# Designing a minibinder for a DUF2249 protein

The target is a DUF2249 domain-containing protein from Oceanospirillaceae.

Target sequence: MPQLVHIDVSELEPPEPMATVLKSLQQLESDAALRVYHRRQPFPLFKLLDEMGYAYHCIELNYSEFAIYIWLKNEESLHDFCYQAANQELAS

Starting binder sequence: NKEKKKIKKELIDLDKKVKKYKKLDKDSKDDKEIKKFAKKLLELVEMIESLPKFPHNLKSFKKLIKEAKKDKDINLVSINVKVTIQLFEEYTN

All structures and binding outcomes described here are computed, not measured.

1. P55->M + K82->L is predicted to diminish binding. In the starting design, our first template, loop residue P55 grazes the target's E13, while K82 in helix 4 rests against the target's L48. Neither replacement finds a steady contact, so the added hydrophobic surface seems to go unused. Either substitution could be responsible.

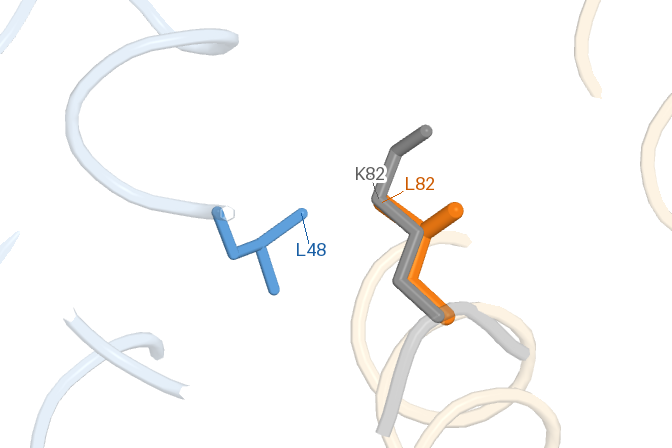
K82->L near the target's L48, with the old side chain in gray, the new one in orange and target residues in blue. The close-ups each come from a single predicted structure, whose polar contacts are dashed; a bond that most other predictions lack is treated as absent in the text.

2. With N57->Y + L76->Y, predicted affinity decreases sharply. In the loop, Y57 settles against the target's P14, which asparagine only brushed. In helix 4, however, L76 lay against the target's K23 and Q26, and Y76 keeps only K23. The binder's F61 also loses the target's A19, suggesting that the added bulk disturbs the fit nearby.

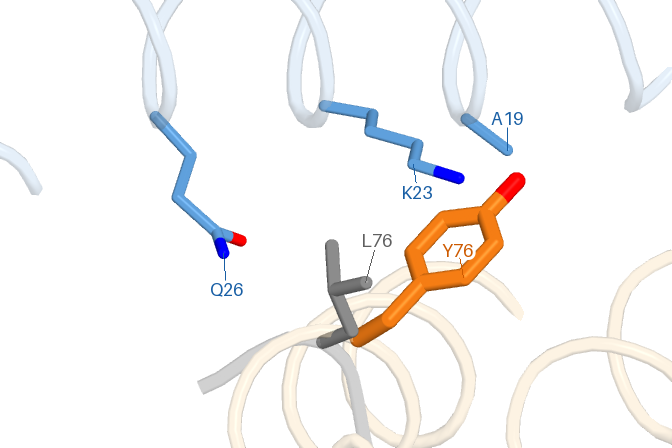
L76->Y beside the target's A19, K23 and Q26.

3. H56->Y is predicted to be harmless, though no help. Tyrosine keeps this loop position against the target's P14 but gives up histidine's hydrogen bond to E13. Elsewhere, the binder's D73 gains a hydrogen bond to the target's Q26, and K82 leaves the target's L48. These changes may cancel, and the template keeps its histidine.

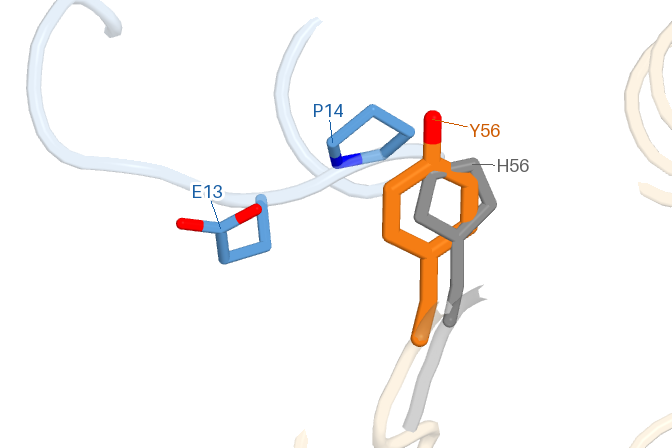
H56->Y with the target's E13 and P14.

4. N80->Y is predicted to boost binding. The asparagine in helix 4 hardly reaches the target's A19, whereas tyrosine packs against it. Alanine's tiny side chain leaves room on a helix surface, which a broad ring can plausibly cover. The gain comes even though the binder's K82 loses the target's L48, and Y80 enters the template.

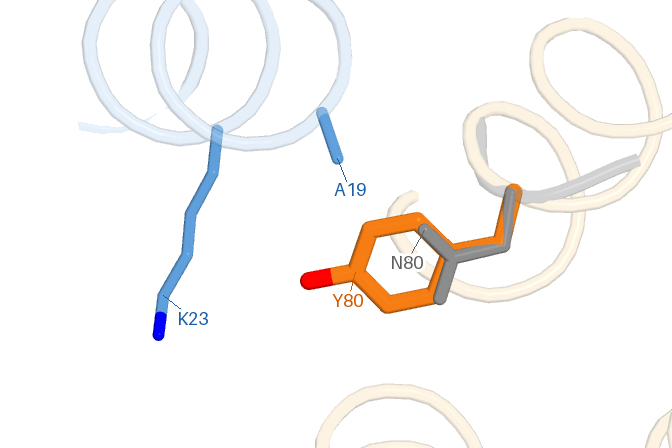
N80->Y next to the target's A19 and K23.

5. The modelled interface improves with F61->Y. Both rings sit in helix 3 and lie against the target's P15 and A19, so the substitution adds a hydroxyl while preserving the packing. The new contacts appear elsewhere: the binder's H56 packs and hydrogen-bonds with the target's E13, and D73 hydrogen-bonds to the target's Q26. A small shift in seating may be the reason. Y61 is carried forward.

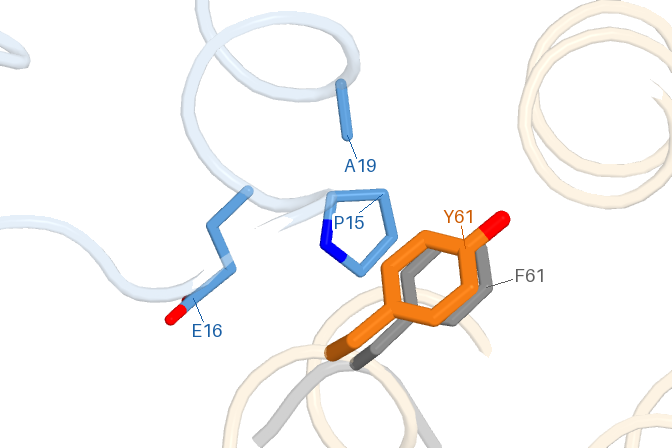
F61->Y among the target's P15, E16 and A19.

6. L64->M + L87->F is expected to help. In helix 3, L64 only skims the target's E16, A19 and K23, while the longer, flexible methionine rests on A19. In helix 4, F87 extends leucine's contact with the target's P15 to include P14, a sensible match because aromatic faces pack well against proline rings. The binder's S60 and the backbone of Y61 also gain hydrogen bonds to the target's E16, and Q86 reaches the target's L48. The credit cannot be divided, and both substitutions join the template.

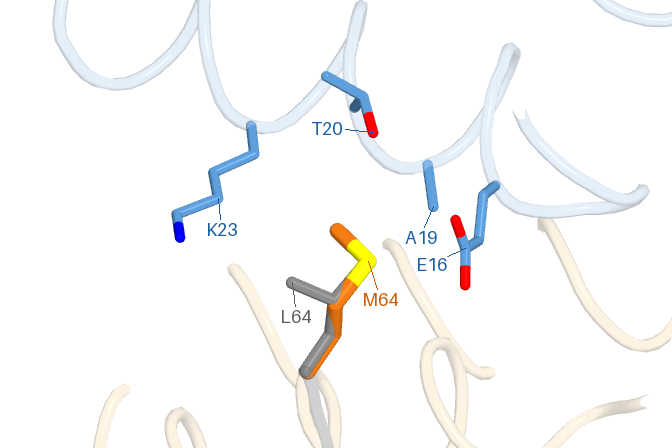
L64->M with the target's E16, A19, T20 and K23.

7. S60->I + Y61->I is predicted to be very harmful. Both helix 3 positions lose their hydrogen bonds to the target's E16, although I60 still touches it. I61 keeps the target's P15 but not A19. The binder's L58 moves onto P15, while H56 lets go of the target's E13 and P14. A short, branched side chain probably cannot cover the same ground as the ring, though I60 may contribute too.

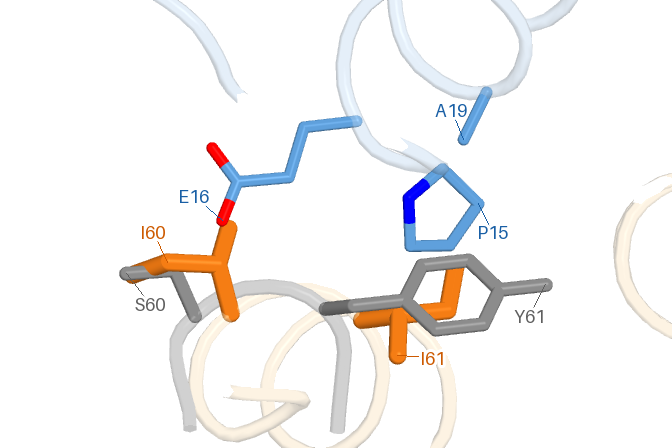
S60->I + Y61->I near the target's P15, E16 and A19.

8. N57->R leaves predicted affinity about where it was. In the template, N57 makes a backbone hydrogen bond to the target's E13. Arginine scarcely touches that glutamate, despite its opposite charge. The binder's H56 also stops packing against E13, and S60 and Y61 lose their hydrogen bonds to the target's E16. Those bonds therefore look dispensable here, but the template retains N57.

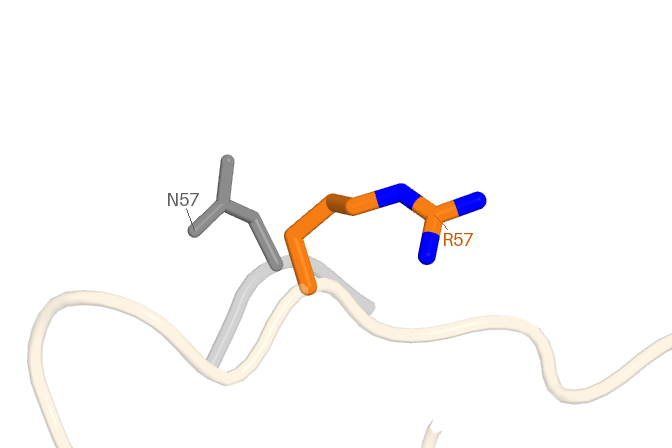
N57->R in the binder's loop, with no target residue close enough to be drawn.

9. E67->I is expected neither to help nor to hurt. This helix 3 glutamate has only a glancing contact with the target's K23, and isoleucine has no lasting contact, although the binder's M64 picks up the target's E16. Any attraction between glutamate and lysine appears to matter little. E67 stays.

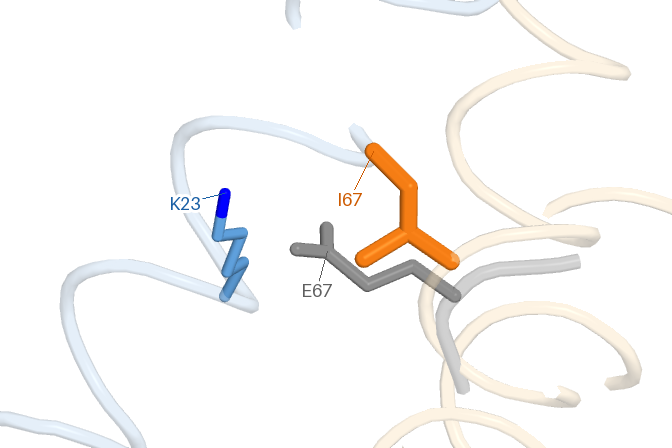
E67->I near the target's K23.

10. For D31->E, predicted binding is essentially unchanged. Neither side chain at this helix 2 position keeps contact with the target. Lengthening an acidic residue by one carbon away from the interface would be expected to do little, and the template is unaltered.

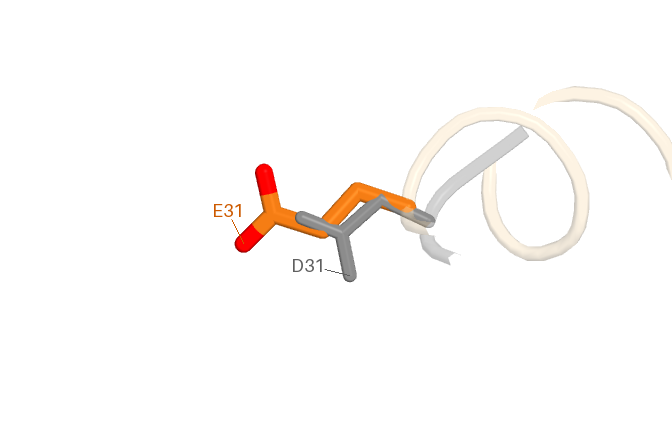
D31->E, with no target residue near enough to be shown.

11. The modelled interface deteriorates severely with E67->Y + Y80->S. The variant cannot be placed reliably on the target, so its contacts are unknown. In the template, E67 grazes the target's K23 and Y80 covers A19. Losing that ring is a plausible cause, since adding it was predicted to help, but a bulky Y67 could also interfere.

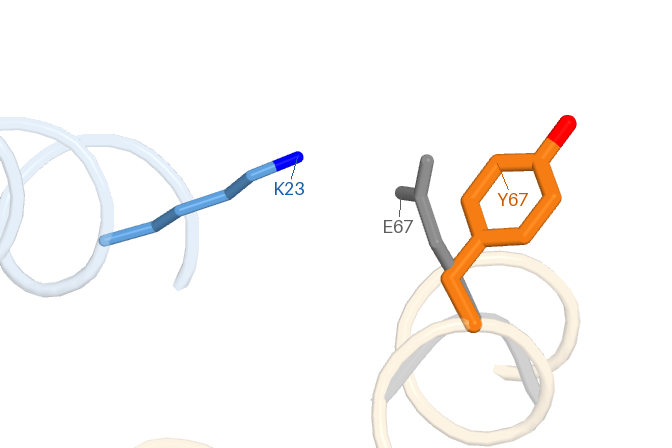
E67->Y near the target's K23, with the variant laid onto the template's pose.

12. V83->F + Q86->Y is expected to hurt badly. Here too, no dependable binding arrangement emerges. In the template's helix 4, V83 nestles among the target's P15, M18 and A19, and Q86 lies against M18 and L48. Two large rings may overfill this closely fitted region, although neither can be singled out.

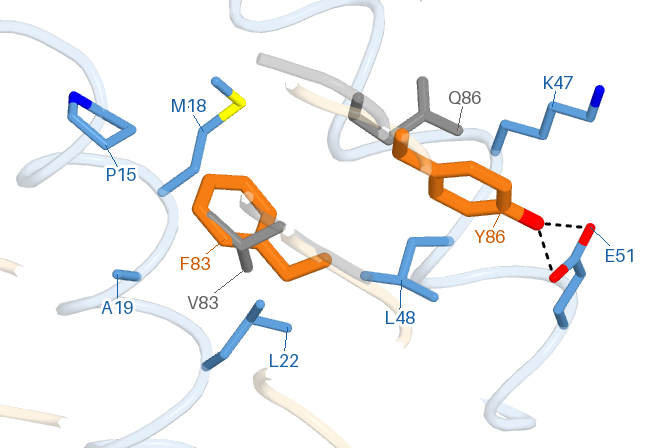
V83->F + Q86->Y with the target's P15, M18, A19, L22, K47, L48 and E51.

13. N75->L makes no appreciable difference to predicted binding. Leucine at this helix 4 position packs against the target's Q26, which asparagine only brushes in the template. A nonpolar contact with a flexible, polar side chain may simply be worth little. The substitution is not kept.

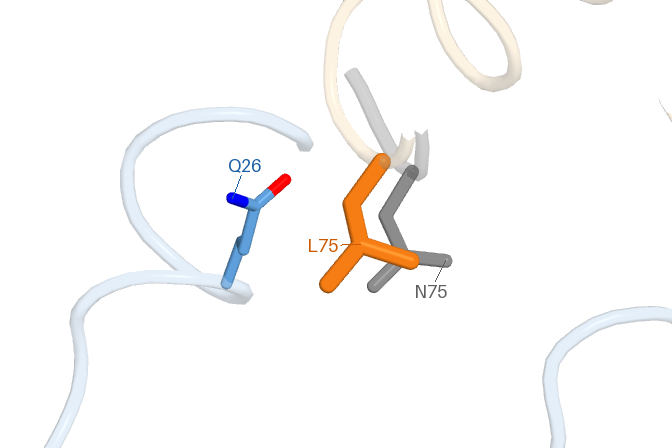
N75->L beside the target's Q26.

14. S60->D + N75->L is predicted to be roughly neutral. Serine's hydrogen bond to the target's E16 gives way to two negative charges close together, and this time L75 only skims the target's Q26. The binder's Y61 also loses its backbone bond to E16, and Q86 leaves the target's L48. The contacts do not explain why all this is tolerated. The template stands.

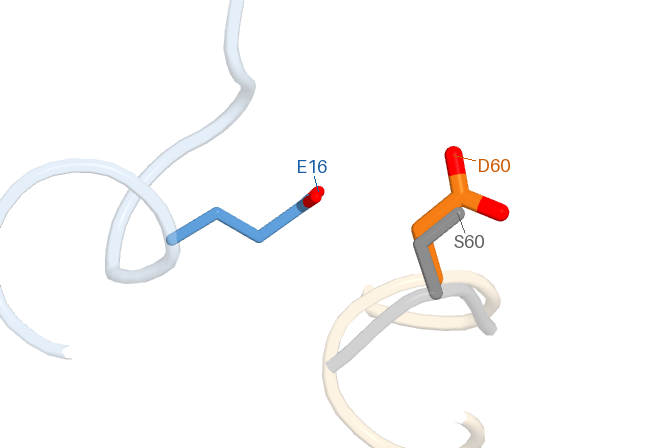
S60->D next to the target's E16.

15. Predicted affinity decreases steeply with Y61->V + E90->I. In helix 4, I90 rests on the target's P44 just as glutamate does. V61 holds the target's P15 but loses A19 and the backbone bond to E16. The binder's L58 and S60 gain packing on P15 and E16 respectively, while H56 and N57 lose their hold on the target's E13. The resemblance to the I61 variant points toward the missing ring.

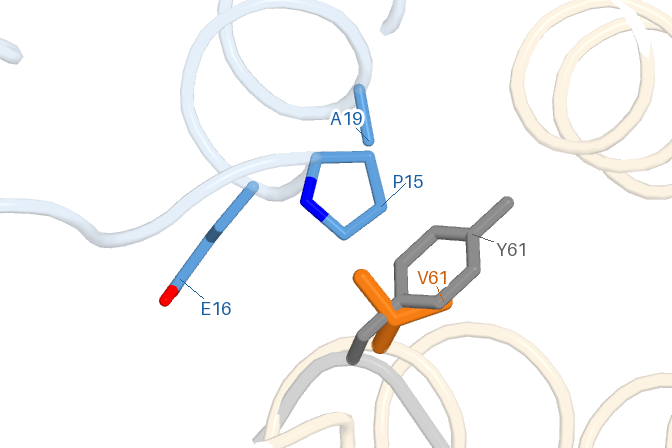
Y61->V with the target's P15, E16 and A19.

16. E90->L is predicted to be harmless, without any gain. Leucine packs against the target's P44 as glutamate does, so this contact apparently needs no charge. That adds to the suspicion that V61 caused the previous variant's decline. E90 remains in the template.

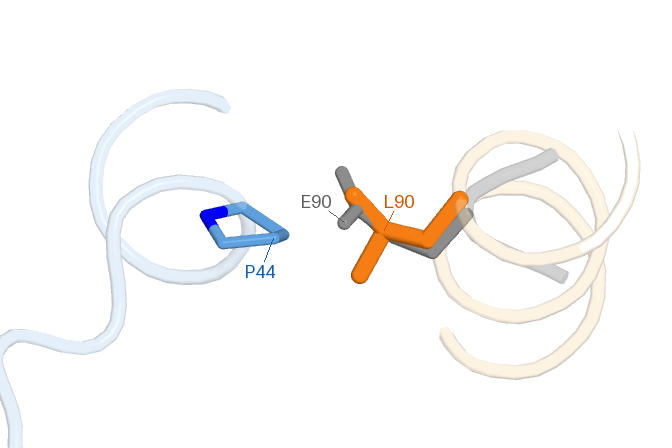
E90->L against the target's P44.

17. Y61->H is predicted to diminish binding greatly. Histidine keeps the target's P15 but loses A19 and the backbone bond to E16. The binder's S60 gains packing against E16, while H56 and N57 again lose their contacts with the target's E13. This substitution isolates position 61, and a smaller, more polar ring does not suffice. Only phenylalanine and tyrosine span both P15 and A19, which probably explains their advantage over histidine, valine and isoleucine.

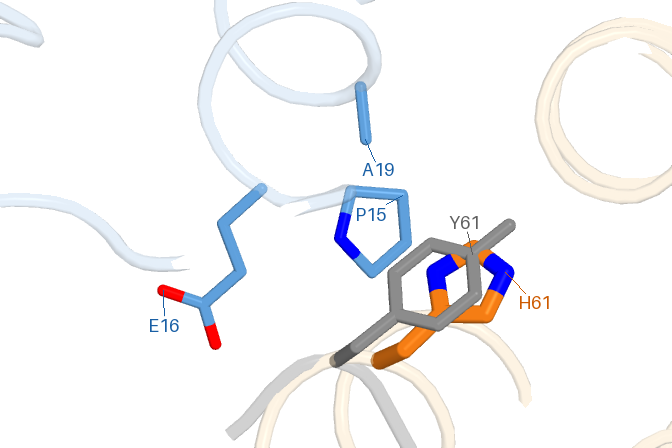
Y61->H among the target's P15, E16 and A19.

18. K82->D + F87->V is predicted to be harmful. K82 is only lightly in touch with the target's L48 and M52, and aspartate merely grazes L48. V87 keeps the target's P15 but no longer covers P14. The binder's S60 and Y61 lose their hydrogen bonds to the target's E16, with S60 packing there instead. Reduced coverage of the prolines is a reasonable explanation, though the charge reversal could also matter.

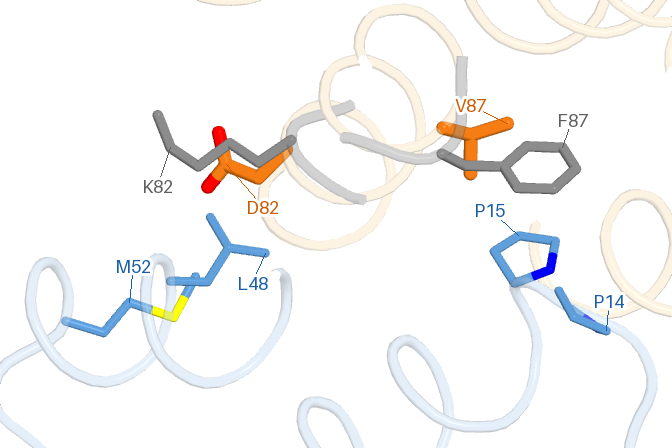
K82->D + F87->V with the target's P14, P15, L48 and M52.

19. V83->L is expected to hurt substantially. Leucine adds just one carbon and keeps the target's M18 and A19, but it loses P15. The binder's N57, S60 and Y61 lose their hydrogen bonds to the target's E13 and E16, and a new one from Q86 to the backbone of the target's P44 does not compensate. The longer side chain likely shifts the binder out of its seat, so V83 stays.

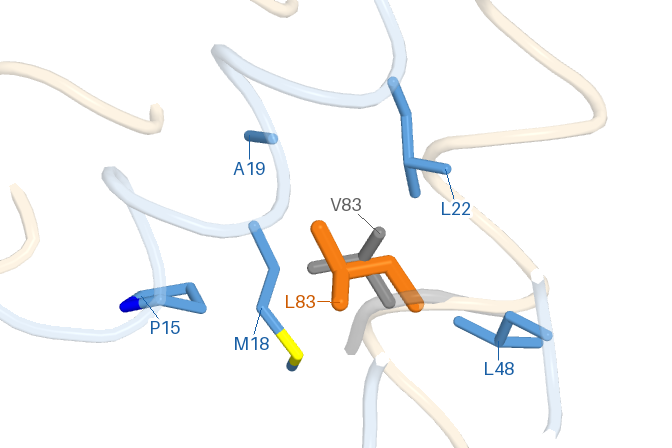
V83->L surrounded by the target's P15, M18, A19, L22 and L48.

The best design overall is variant 6, which carries F61->Y + L64->M + N80->Y + L87->F. It is predicted to bind far better than the starting design, and its interface is modelled with confidence.

Final binder sequence: NKEKKKIKKELIDLDKKVKKYKKLDKDSKDDKEIKKFAKKLLELVEMIESLPKFPHNLKSYKKMIKEAKKDKDINLVSIYVKVTIQFFEEYTN

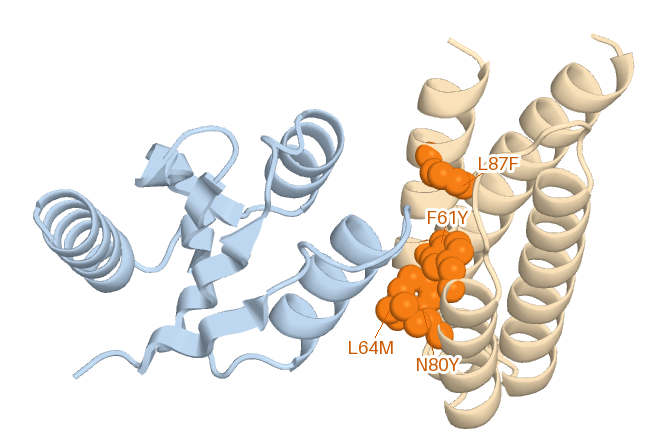
The final complex, with the target in pale blue, the binder in pale orange and side chains that differ from the start as orange spheres.

The predictions favor a binder that closely covers the target's nonpolar patch of P14, P15, M18 and A19. That means a large aromatic at binder position 61, preferably tyrosine, bridging P15 and A19, another tyrosine at 80 over A19, and a compact valine at 83. Methionine at 64 and phenylalanine at 87 are favored as a pair, extending the coverage of A19 and the prolines.

Around this core, the binder's L76 and I79 meet the target's L22, K23 and Q26, while Q86 meets M18 and L48. The binder's H56, N57 and S60 hydrogen-bond to the target's E13 and E16, but each can be replaced at little predicted cost. Extra hydrophobicity at 67, 75 or 90 brings no predicted gain.

The predictions argue most clearly against shrinking the ring at 61 or enlarging the side chain at 83. On the less direct evidence of paired substitutions, they also discourage small residues at 80 and 87 and a bulky ring at 76.